The target was a Trm112 family protein, and the binder was a nanobody (VHH).

Target sequence: MNSELLEIICCPETKQELLLAERDVVRKINRSIRDGAIKNRGGETVKERIDGGLIRKDGTVLYPIRKDIPILLIDESIKL

Starting nanobody: QVQLQESGGGLVQAGGSLRLSCAASGSVSSDNPMGWYRQAPGKEREFVATIRRFDITKYADSVKGRFTISRDNAKNTVYLQMNSLKPEDTAVYYCAVSKWPFSPFDEEYAYWGQGTQVTVSS

Predicted complex (target, then binder):
């Protein structure tokens, strides 16, 4: 994910800026996914690991990145 | 229904370090954001640091690089490691926990500790 794309994309819900999640955060989320302990905002248990995440500026929501593709869908996002 | 107990404050010379602890009891979990605020005499209470789910942290600009917030989720305890202390860090430090999980921290909807005094002498 390059920095120029980050300047263009925003939260589809609130239009807030999105910030790239740090590697430690991604690692902790993936541990919780493996343990079956994460539901997305659509109410489904997240079963696939993420390769990264975009955190909304208010810090409360993460949008997954998988295979270098940001998944900017409210129902797929993860509460923080 | 939630109680917060701060400890670790005291008197320290400039350049020194202190570690504050705050143990939370009651109906809160690691999904509730926790943080540290401070209030110097004659000033409004100000944000210092927060930690939330997955150990995502935020810091006030005035403390970045010097203070580190961390949490032991098994003990529901948050810590503030304060290095390179300056006289302007002198304040009562308050621990806080949000009443609502998954939310921005809101001072009106938080449980607060009694505070611990930190005094940094020059």
């Amino acid at each position: 994910m390059n920095s120029e794309l980050l300047e263009i994309i925003c939260c589809p819900e609130t239009k807030q800026e999105l910030l790239l999640a740090e590697r430690d955060v991604v690692r902790k989320i993936n541990r919780s996914i493996r343990d079956g302990a994460i539901k997305n905002r659509g109410g489904e248990t997240v079963k696939e690991r993420i390769d990264g995440g975009l955190i909304r500026k208010d810090g409360t929501v993460l949008y997954p990145i998988r295979k270098d593709i940001p998944i900017l869908l409210i129902d797929e996002s993860i509460k923080l | 229904q939630v109680q917060l107990q701060e400890s670790g404050g005291g008197l320290v010379q400039a350049g020194g370090s202190l570690r504050l602890s705050c143990a939370a009891s009651g109906s809160v979990s690691s999904d509730n954001p926790m943080g540290w605020y401070r209030q110097a005499p004659g000033k409004e209470r100000e944000f210092v640091a927060t930690i939330r789910r997955f150990d995502i942290t935020k810091y006030a600009d005035s403390v970045k690089g010097r203070f580190t917030i961390s949490r032991d989720n098994a003990k529901n305890t948050v810590y503030l490691q304060m290095n390179s202390l300056k006289p302007e860090d002198t304040a009562v430090y308050y621990c806080a926990v949000s009443k609502w999980p998954f939310s921005p921290f809101d001072e009106e909807y938080a449980y607060w500790g009694q505070g611990t005094q930190v005094t940094v002498s020059s």

The target's site combined a helical face (Val25, Lys28, Ile29, Ser32), strand residues Leu19 and Ile55, and loops bearing Ala37, Ile38, Lys57 to Thr60 and Ile78 to Leu80. The starting nanobody reached it through CDR2 (Arg52, Arg53, Phe54, Asp55, Ile56) and CDR3 (Phe102, Pro104). Numbering is sequential along each chain and follows no antibody scheme.

All structures and binding effects described here were predicted by a model, and none is an experimental result. Each variant was built on and compared with the reference, the best design up to that point. Substitutions always refer to the nanobody.

## Variant 1: position 53

The variant p.Arg53Phe was predicted to bind more weakly than the starting design. Arg53 had hydrogen-bonded to the backbone of target Lys79 and rested against target Leu80. Phenylalanine touched target Val25, Lys28 and Leu80, but the hydrogen bond disappeared and the nanobody sat differently. The added nonpolar contact apparently could not replace a directional anchor.

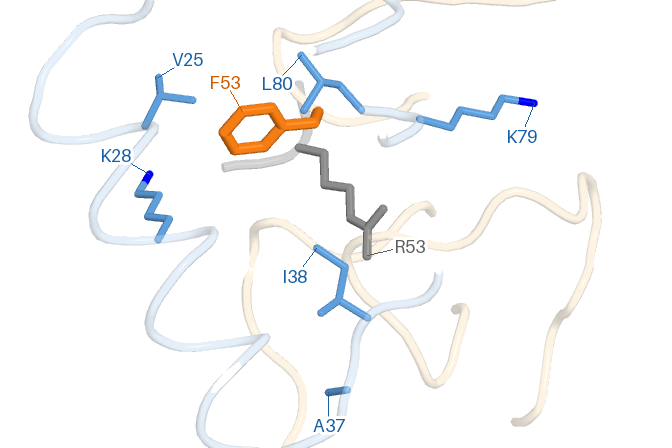
The p.Arg53Phe substitution near target Val25, Lys28, Lys79 and Leu80, with the old side chain gray, the new one orange and target residues blue. The close-ups each come from a single predicted structure, whose polar contacts are dashed; the description keeps to bonds found in a majority of the models.

## Variant 2: positions 52, 54 and 103

For p.Arg52Gln/p.Phe54Ser/p.Ser103Tyr, the predicted effect was strongly negative, and the complex could not be modelled reliably. Arg52 had hydrogen-bonded to the backbones of target Gly59 and Leu80, while Phe54 had lain against target Lys28, Ile29, Ile38 and Leu80. Ser103, in CDR3, had only grazed target Thr60. Shortening two central side chains was a plausible cause, though their effects could not be separated.

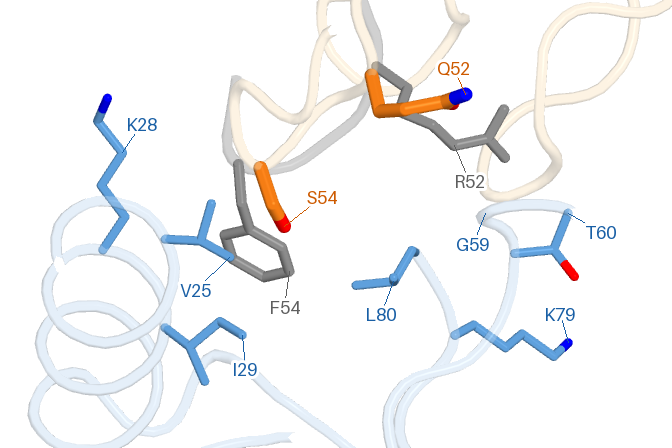
The p.Arg52Gln and p.Phe54Ser substitutions laid onto the reference pose, near target Lys28, Ile29, Gly59 and Leu80.

## Variant 3: position 54

With p.Phe54Asn alone, the nanobody was expected to be a much weaker binder, and its placement became uncertain. A small polar amide probably made a poor substitute for a phenyl ring among the aliphatic side chains of target Ile29, Ile38 and Leu80.

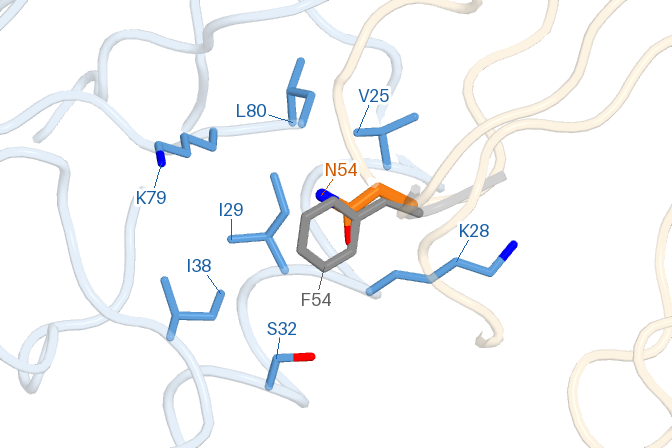
The p.Phe54Asn substitution laid onto the reference pose, near target Lys28, Ile29, Ile38 and Leu80.

## Variant 4: position 56

The variant p.Ile56Leu was predicted to bind more tightly and became the reference. Isoleucine had touched target Val25, Ile55 and Leu80, whereas leucine touched only Val25 and Ile55. The gain therefore did not come from more contacts. Leucine branches farther from the backbone, which may have allowed an easier fit.

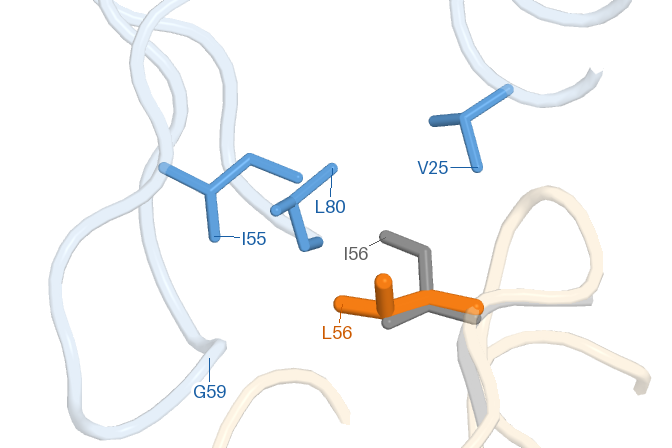
The p.Ile56Leu substitution beside target Val25, Ile55, Gly59 and Leu80.

## Variant 5: positions 53, 54 and 56

Much weaker binding was predicted for p.Arg53Lys/p.Phe54Asn/p.Leu56Ile, with no dependable binding geometry. Lysine kept the charge at 53 but lacked arginine's guanidinium group. The other substitutions undid the previous gain and repeated the asparagine of variant 3, which could have sufficed to explain the loss.

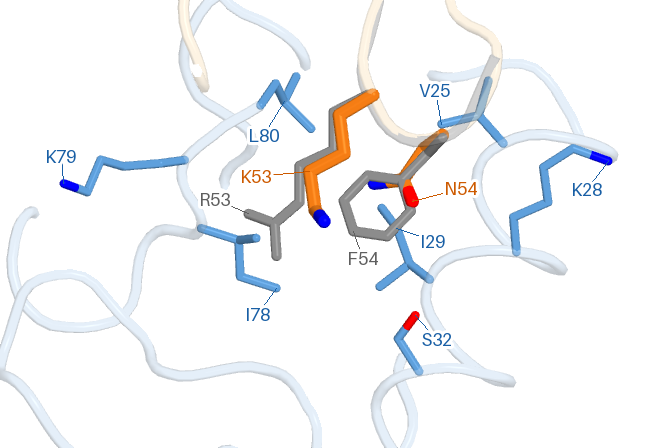
The p.Arg53Lys and p.Phe54Asn substitutions laid onto the reference pose, near target Lys28, Ile29, Lys79 and Leu80.

## Variant 6: positions 52, 102 and 103

The combination p.Arg52Ser/p.Phe102Met/p.Ser103Leu had a large negative predicted effect, leaving the pose unresolved. Serine was probably too short to reach the target backbone as Arg52 had. Flexible methionine replaced a ring that had leaned on target Lys79 and Leu80, and leucine added bulk near target Thr60. Any of these could have contributed.

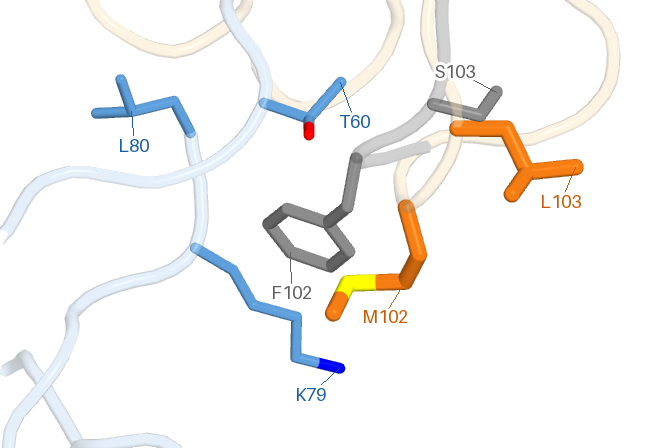
The p.Phe102Met and p.Ser103Leu substitutions laid onto the reference pose, near target Thr60, Lys79 and Leu80.

## Variant 7: position 54

The variant p.Phe54Tyr was expected to be a far weaker binder. Tyrosine still met target Ile29, Ile38 and Leu80, but exchanged the contact with target Lys28 for one with Ser32. The extra hydroxyl may have displaced the ring or been costly to bury, so aromatic character alone seemed insufficient here.

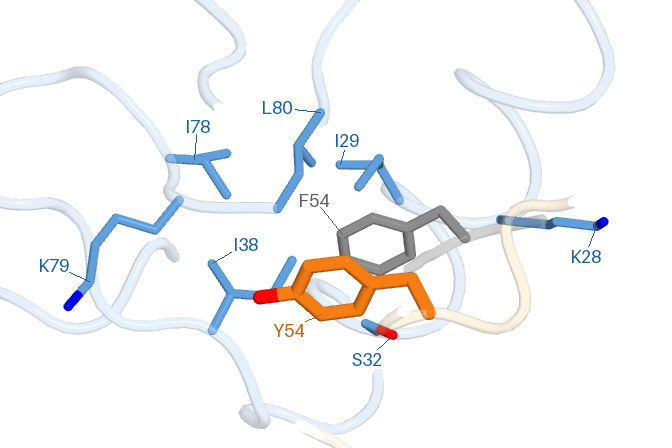
The p.Phe54Tyr substitution among target Lys28, Ile29, Ser32, Ile38 and Leu80.

## Variant 8: position 102

With p.Phe102Gly, the nanobody was predicted to bind much more weakly. The ring had covered target Lys79 and Leu80, whereas glycine only brushed these and target Thr60. Binder Leu56 also lost contact with target Val25, suggesting that the CDR3 ring helped keep CDR2 seated.

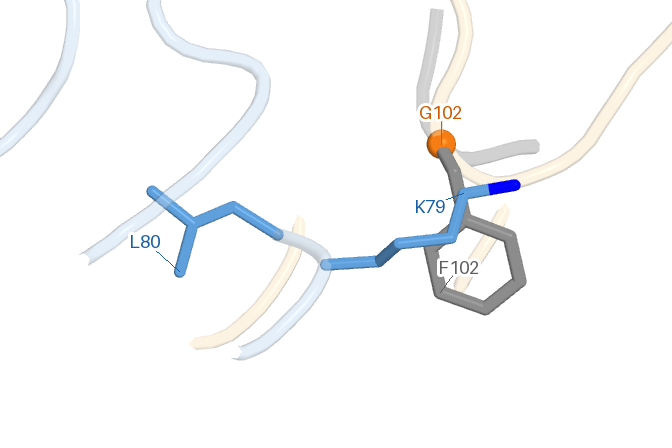
The p.Phe102Gly substitution beside target Lys79 and Leu80.

## Variant 9: positions 52, 54 and 102

The predicted effect of p.Arg52Tyr/p.Phe54Asp/p.Phe102Asn was strongly negative, and no convincing arrangement emerged. Both rings that had flanked target Leu80 became small polar groups, and Arg52 was replaced as well. Aspartate seemed especially ill suited to the nonpolar patch, since burying a charge is costly, but it was not tested alone.

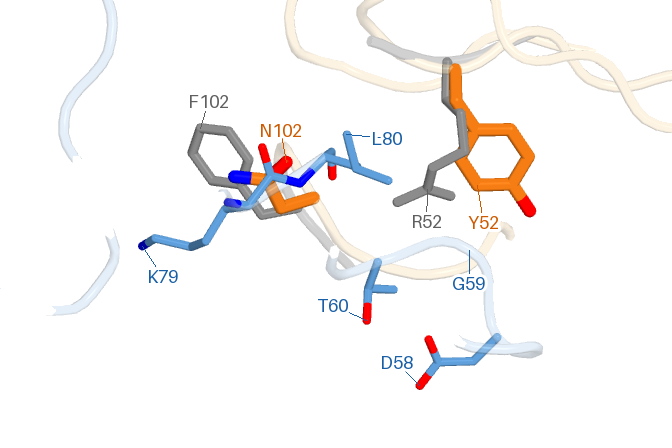
The p.Arg52Tyr and p.Phe102Asn substitutions laid onto the reference pose, near target Gly59, Thr60, Lys79 and Leu80.

## Variant 10: positions 52, 54 and 55

A far weaker binder was expected from p.Arg52Tyr/p.Phe54Met/p.Asp55Lys, whose position on the target was uncertain. Binder Asp55 had formed a salt bridge with target Lys28, so lysine could have turned attraction into repulsion. With Arg52 and Phe54 also gone, the charge reversal could not be judged separately.

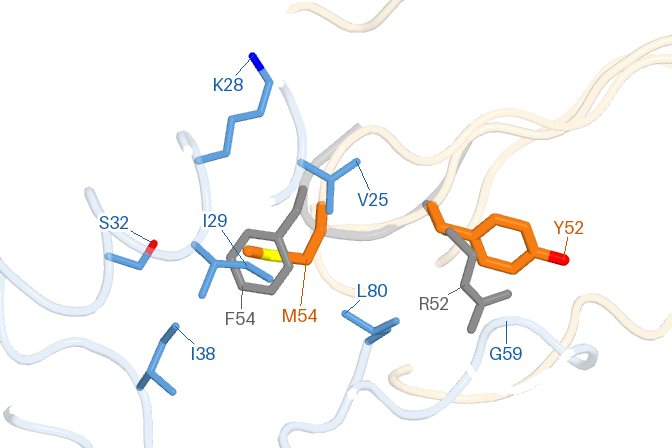
The p.Arg52Tyr and p.Phe54Met substitutions laid onto the reference pose, near target Lys28, Ile29, Ile38, Gly59 and Leu80.

## Variant 11: position 104

The variant p.Pro104Asp was predicted to bind far more weakly and could not be placed with confidence. Proline had rested against target Thr60, and its ring restricts backbone motion. Aspartate may have loosened CDR3 or brought a negative charge too close to target Asp58.

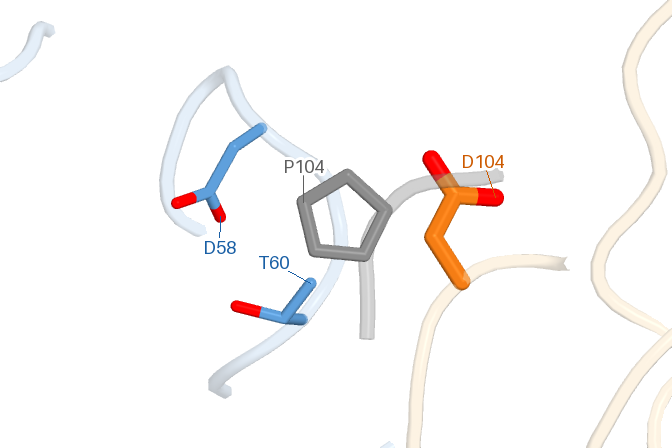
The p.Pro104Asp substitution beside target Asp58 and Thr60.

## Variant 12: positions 53, 55 and 102

For p.Arg53Trp/p.Asp55Thr/p.Phe102Leu, predicted binding was much weaker, without a trustworthy pose. Bulky tryptophan replaced the arginine bonded to target Lys79, neutral threonine could not form the salt bridge to target Lys28, and leucine offered no flat face to target Lys79 and Leu80. Their individual costs remained unknown.

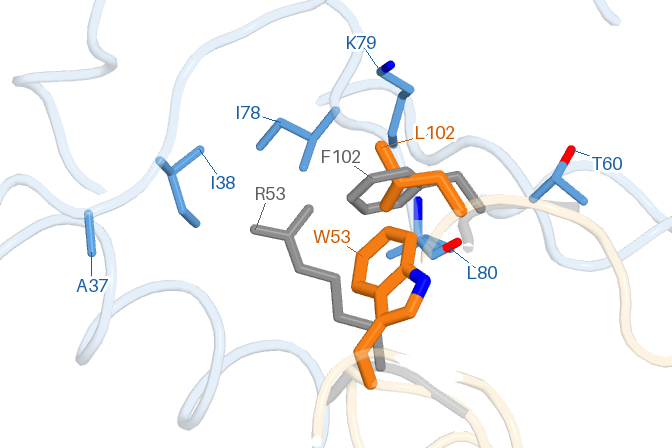
The p.Arg53Trp and p.Phe102Leu substitutions laid onto the reference pose, near target Ile38, Lys79 and Leu80.

## Variant 13: position 56

The substitution p.Leu56Tyr had a positive predicted effect, and this variant became the reference. Like leucine, tyrosine contacted target Val25 and Ile55. Nearby, binder Lys58 gained a hydrogen bond to the backbone of target Lys57, so the benefit may have come from a small adjustment of the loop.

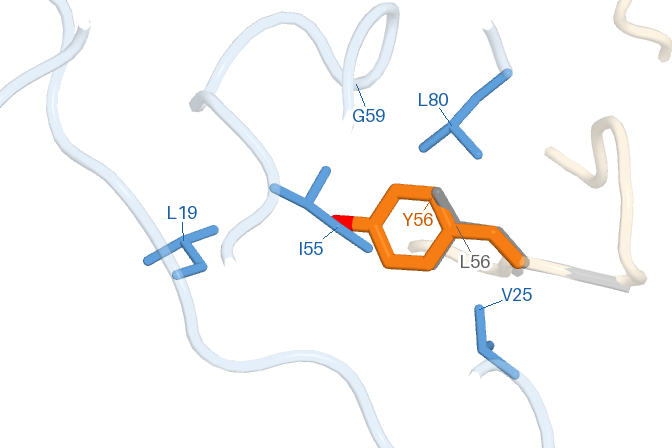
The p.Leu56Tyr substitution near target Leu19, Val25, Ile55 and Gly59.

## Variant 14: positions 53, 54 and 55

The variant p.Arg53Ser/p.Phe54Val/p.Asp55Ser was expected to be a much weaker binder, with no well-defined pose. Three consecutive CDR2 side chains were shortened. Together they had supplied the hydrogen bond to target Lys79, the ring against the nonpolar patch and the salt bridge to target Lys28, and the replacements probably lacked the necessary reach and charge.

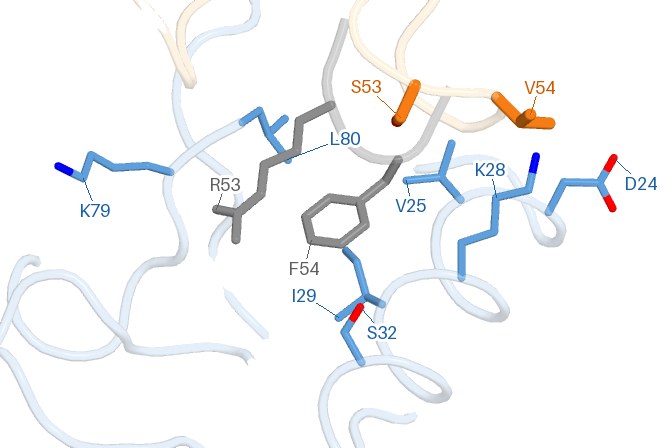
The p.Arg53Ser and p.Phe54Val substitutions laid onto the reference pose, near target Lys28, Ile29, Lys79 and Leu80.

## Variant 15: position 58

With p.Lys58Gln, predicted binding was essentially unchanged, and the reference stayed. Glutamine kept the hydrogen bond to the backbone of target Lys57, suggesting that this interaction did not need a positive charge.

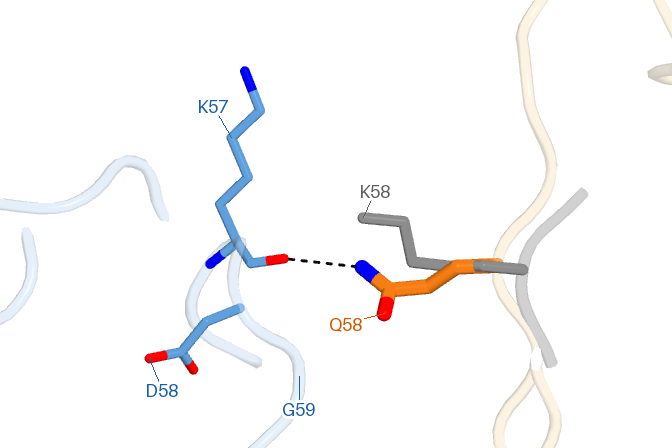
The p.Lys58Gln substitution beside target Lys57, Asp58 and Gly59.

## Variant 16: positions 58, 102 and 109

The combination p.Lys58Gln/p.Phe102Tyr/p.Tyr109Asn was predicted to bind more tightly, and all three substitutions entered the reference. Gln58 kept the bond to target Lys57, and Tyr102 lay against target Lys79 and Leu80 as phenylalanine had. Position 109, in CDR3, made no lasting target contact before or after. These contacts did not explain the gain. Because p.Lys58Gln alone had been neutral, the CDR3 changes probably contributed, but neither was isolated.

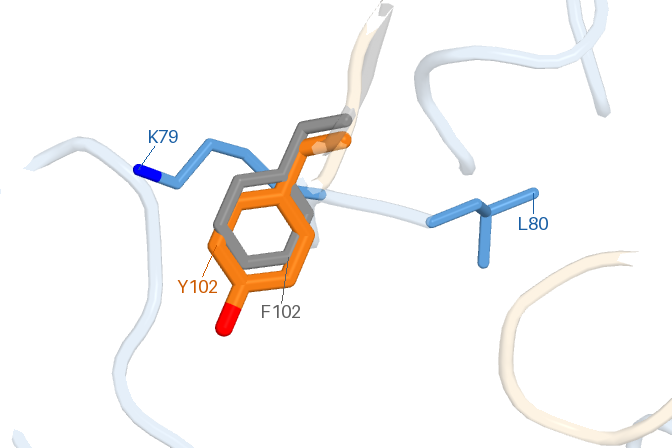
The p.Phe102Tyr substitution beside target Lys79 and Leu80.

## Variant 17: position 56

The predicted effect of p.Tyr56Ala was roughly neutral, so tyrosine was retained. In the reference, Tyr56 touched target Val25, Ile55 and Gly59, whereas alanine reached only Val25. The large ring thus appeared dispensable in this background, which argued against size alone explaining its earlier benefit.

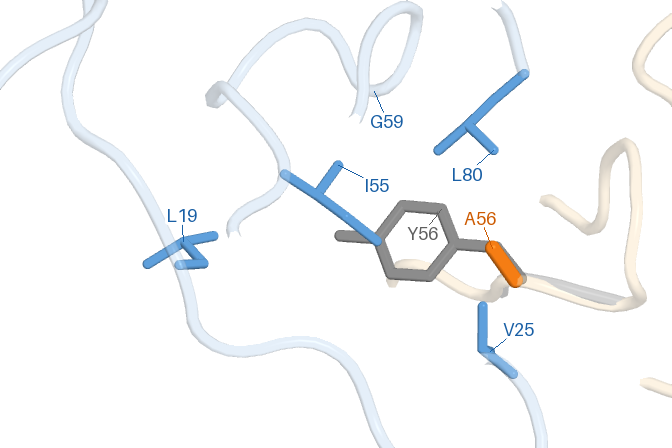
The p.Tyr56Ala substitution near target Val25, Ile55 and Gly59.

## Variant 18: position 56

The variant p.Tyr56Ile was expected to be a weaker binder. Isoleucine kept the contacts with target Val25 and Ile55, lost Gly59 and again touched Leu80. Since leucine and tyrosine had each outperformed it, and alanine had matched tyrosine, its branching next to the backbone may have strained the loop or crowded target Leu80.

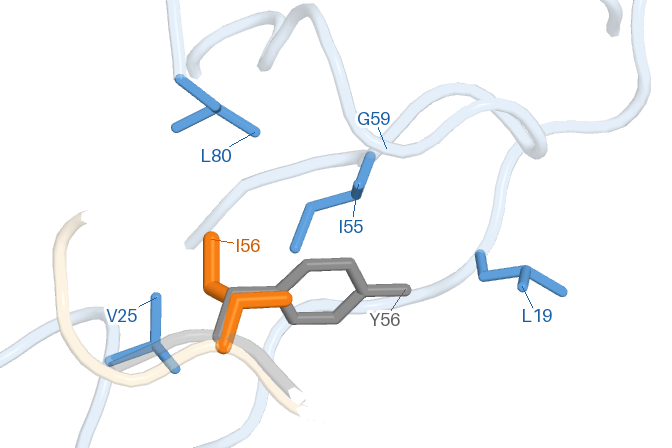
The p.Tyr56Ile substitution near target Val25, Ile55, Gly59 and Leu80.

## Variant 19: positions 55, 56 and 102

For p.Asp55Thr/p.Tyr56Asn/p.Tyr102Arg, the predicted effect was large and negative, and the binding mode was uncertain. Threonine removed the charge that had paired with target Lys28, asparagine brought a polar amide toward target Val25 and Ile55, and arginine put a positive charge near target Lys79. Each was a plausible liability, but none could be singled out.

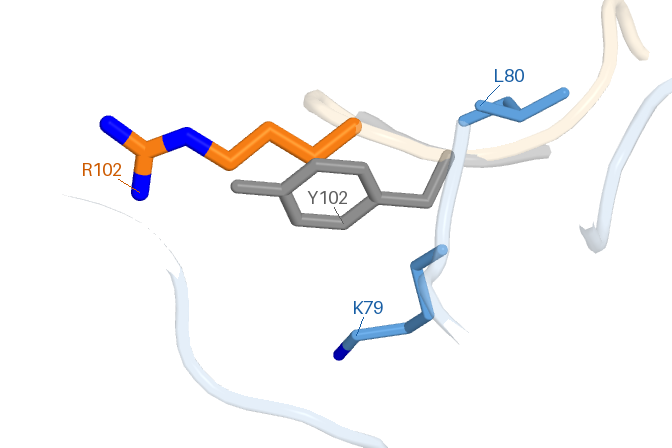
The p.Tyr102Arg substitution laid onto the reference pose, near target Lys79 and Leu80.

## The resulting design

Variant 16 was the best design overall. It differed from the start by p.Ile56Tyr/p.Lys58Gln/p.Phe102Tyr/p.Tyr109Asn and was predicted to bind much more tightly, with a confidently modelled interface.

Final nanobody: QVQLQESGGGLVQAGGSLRLSCAASGSVSSDNPMGWYRQAPGKEREFVATIRRFDYTQYADSVKGRFTISRDNAKNTVYLQMNSLKPEDTAVYYCAVSKWPYSPFDEENAYWGQGTQVTVSS

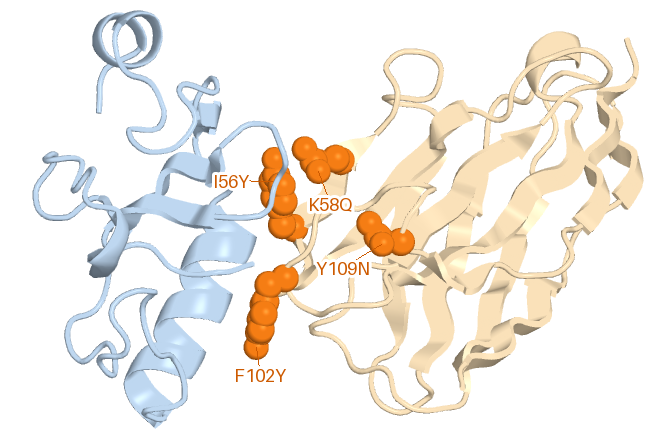
The whole final complex, with the target pale blue, the nanobody pale orange and side chains that differ from the start shown as orange spheres.

## What the predictions favored

The predictions favored a CDR2 that combined polar anchors with a closely fitted nonpolar ring. Binder Phe54 suited the patch formed by target Lys28, Ile29, Ile38 and Leu80, where both asparagine and tyrosine were heavily penalized. Binder Arg52 and Arg53 hydrogen-bonded to the target backbone at Gly59, Lys79 and Leu80, and binder Asp55 paired with target Lys28. Arg53 had support from a single substitution, whereas Arg52 and Asp55 were changed only in combinations, making their individual importance less certain.

In CDR3, the predictions favored phenylalanine or tyrosine at 102 against target Lys79 and Leu80, and proline at 104 against target Thr60. There was more freedom at binder position 56, where tyrosine and alanine fared alike, and at 58, where lysine and glutamine both served. The choices to avoid were isoleucine at 56, phenylalanine at 53, glycine at 102, aspartate at 104, any tested replacement of Phe54, and changing several anchoring residues at once.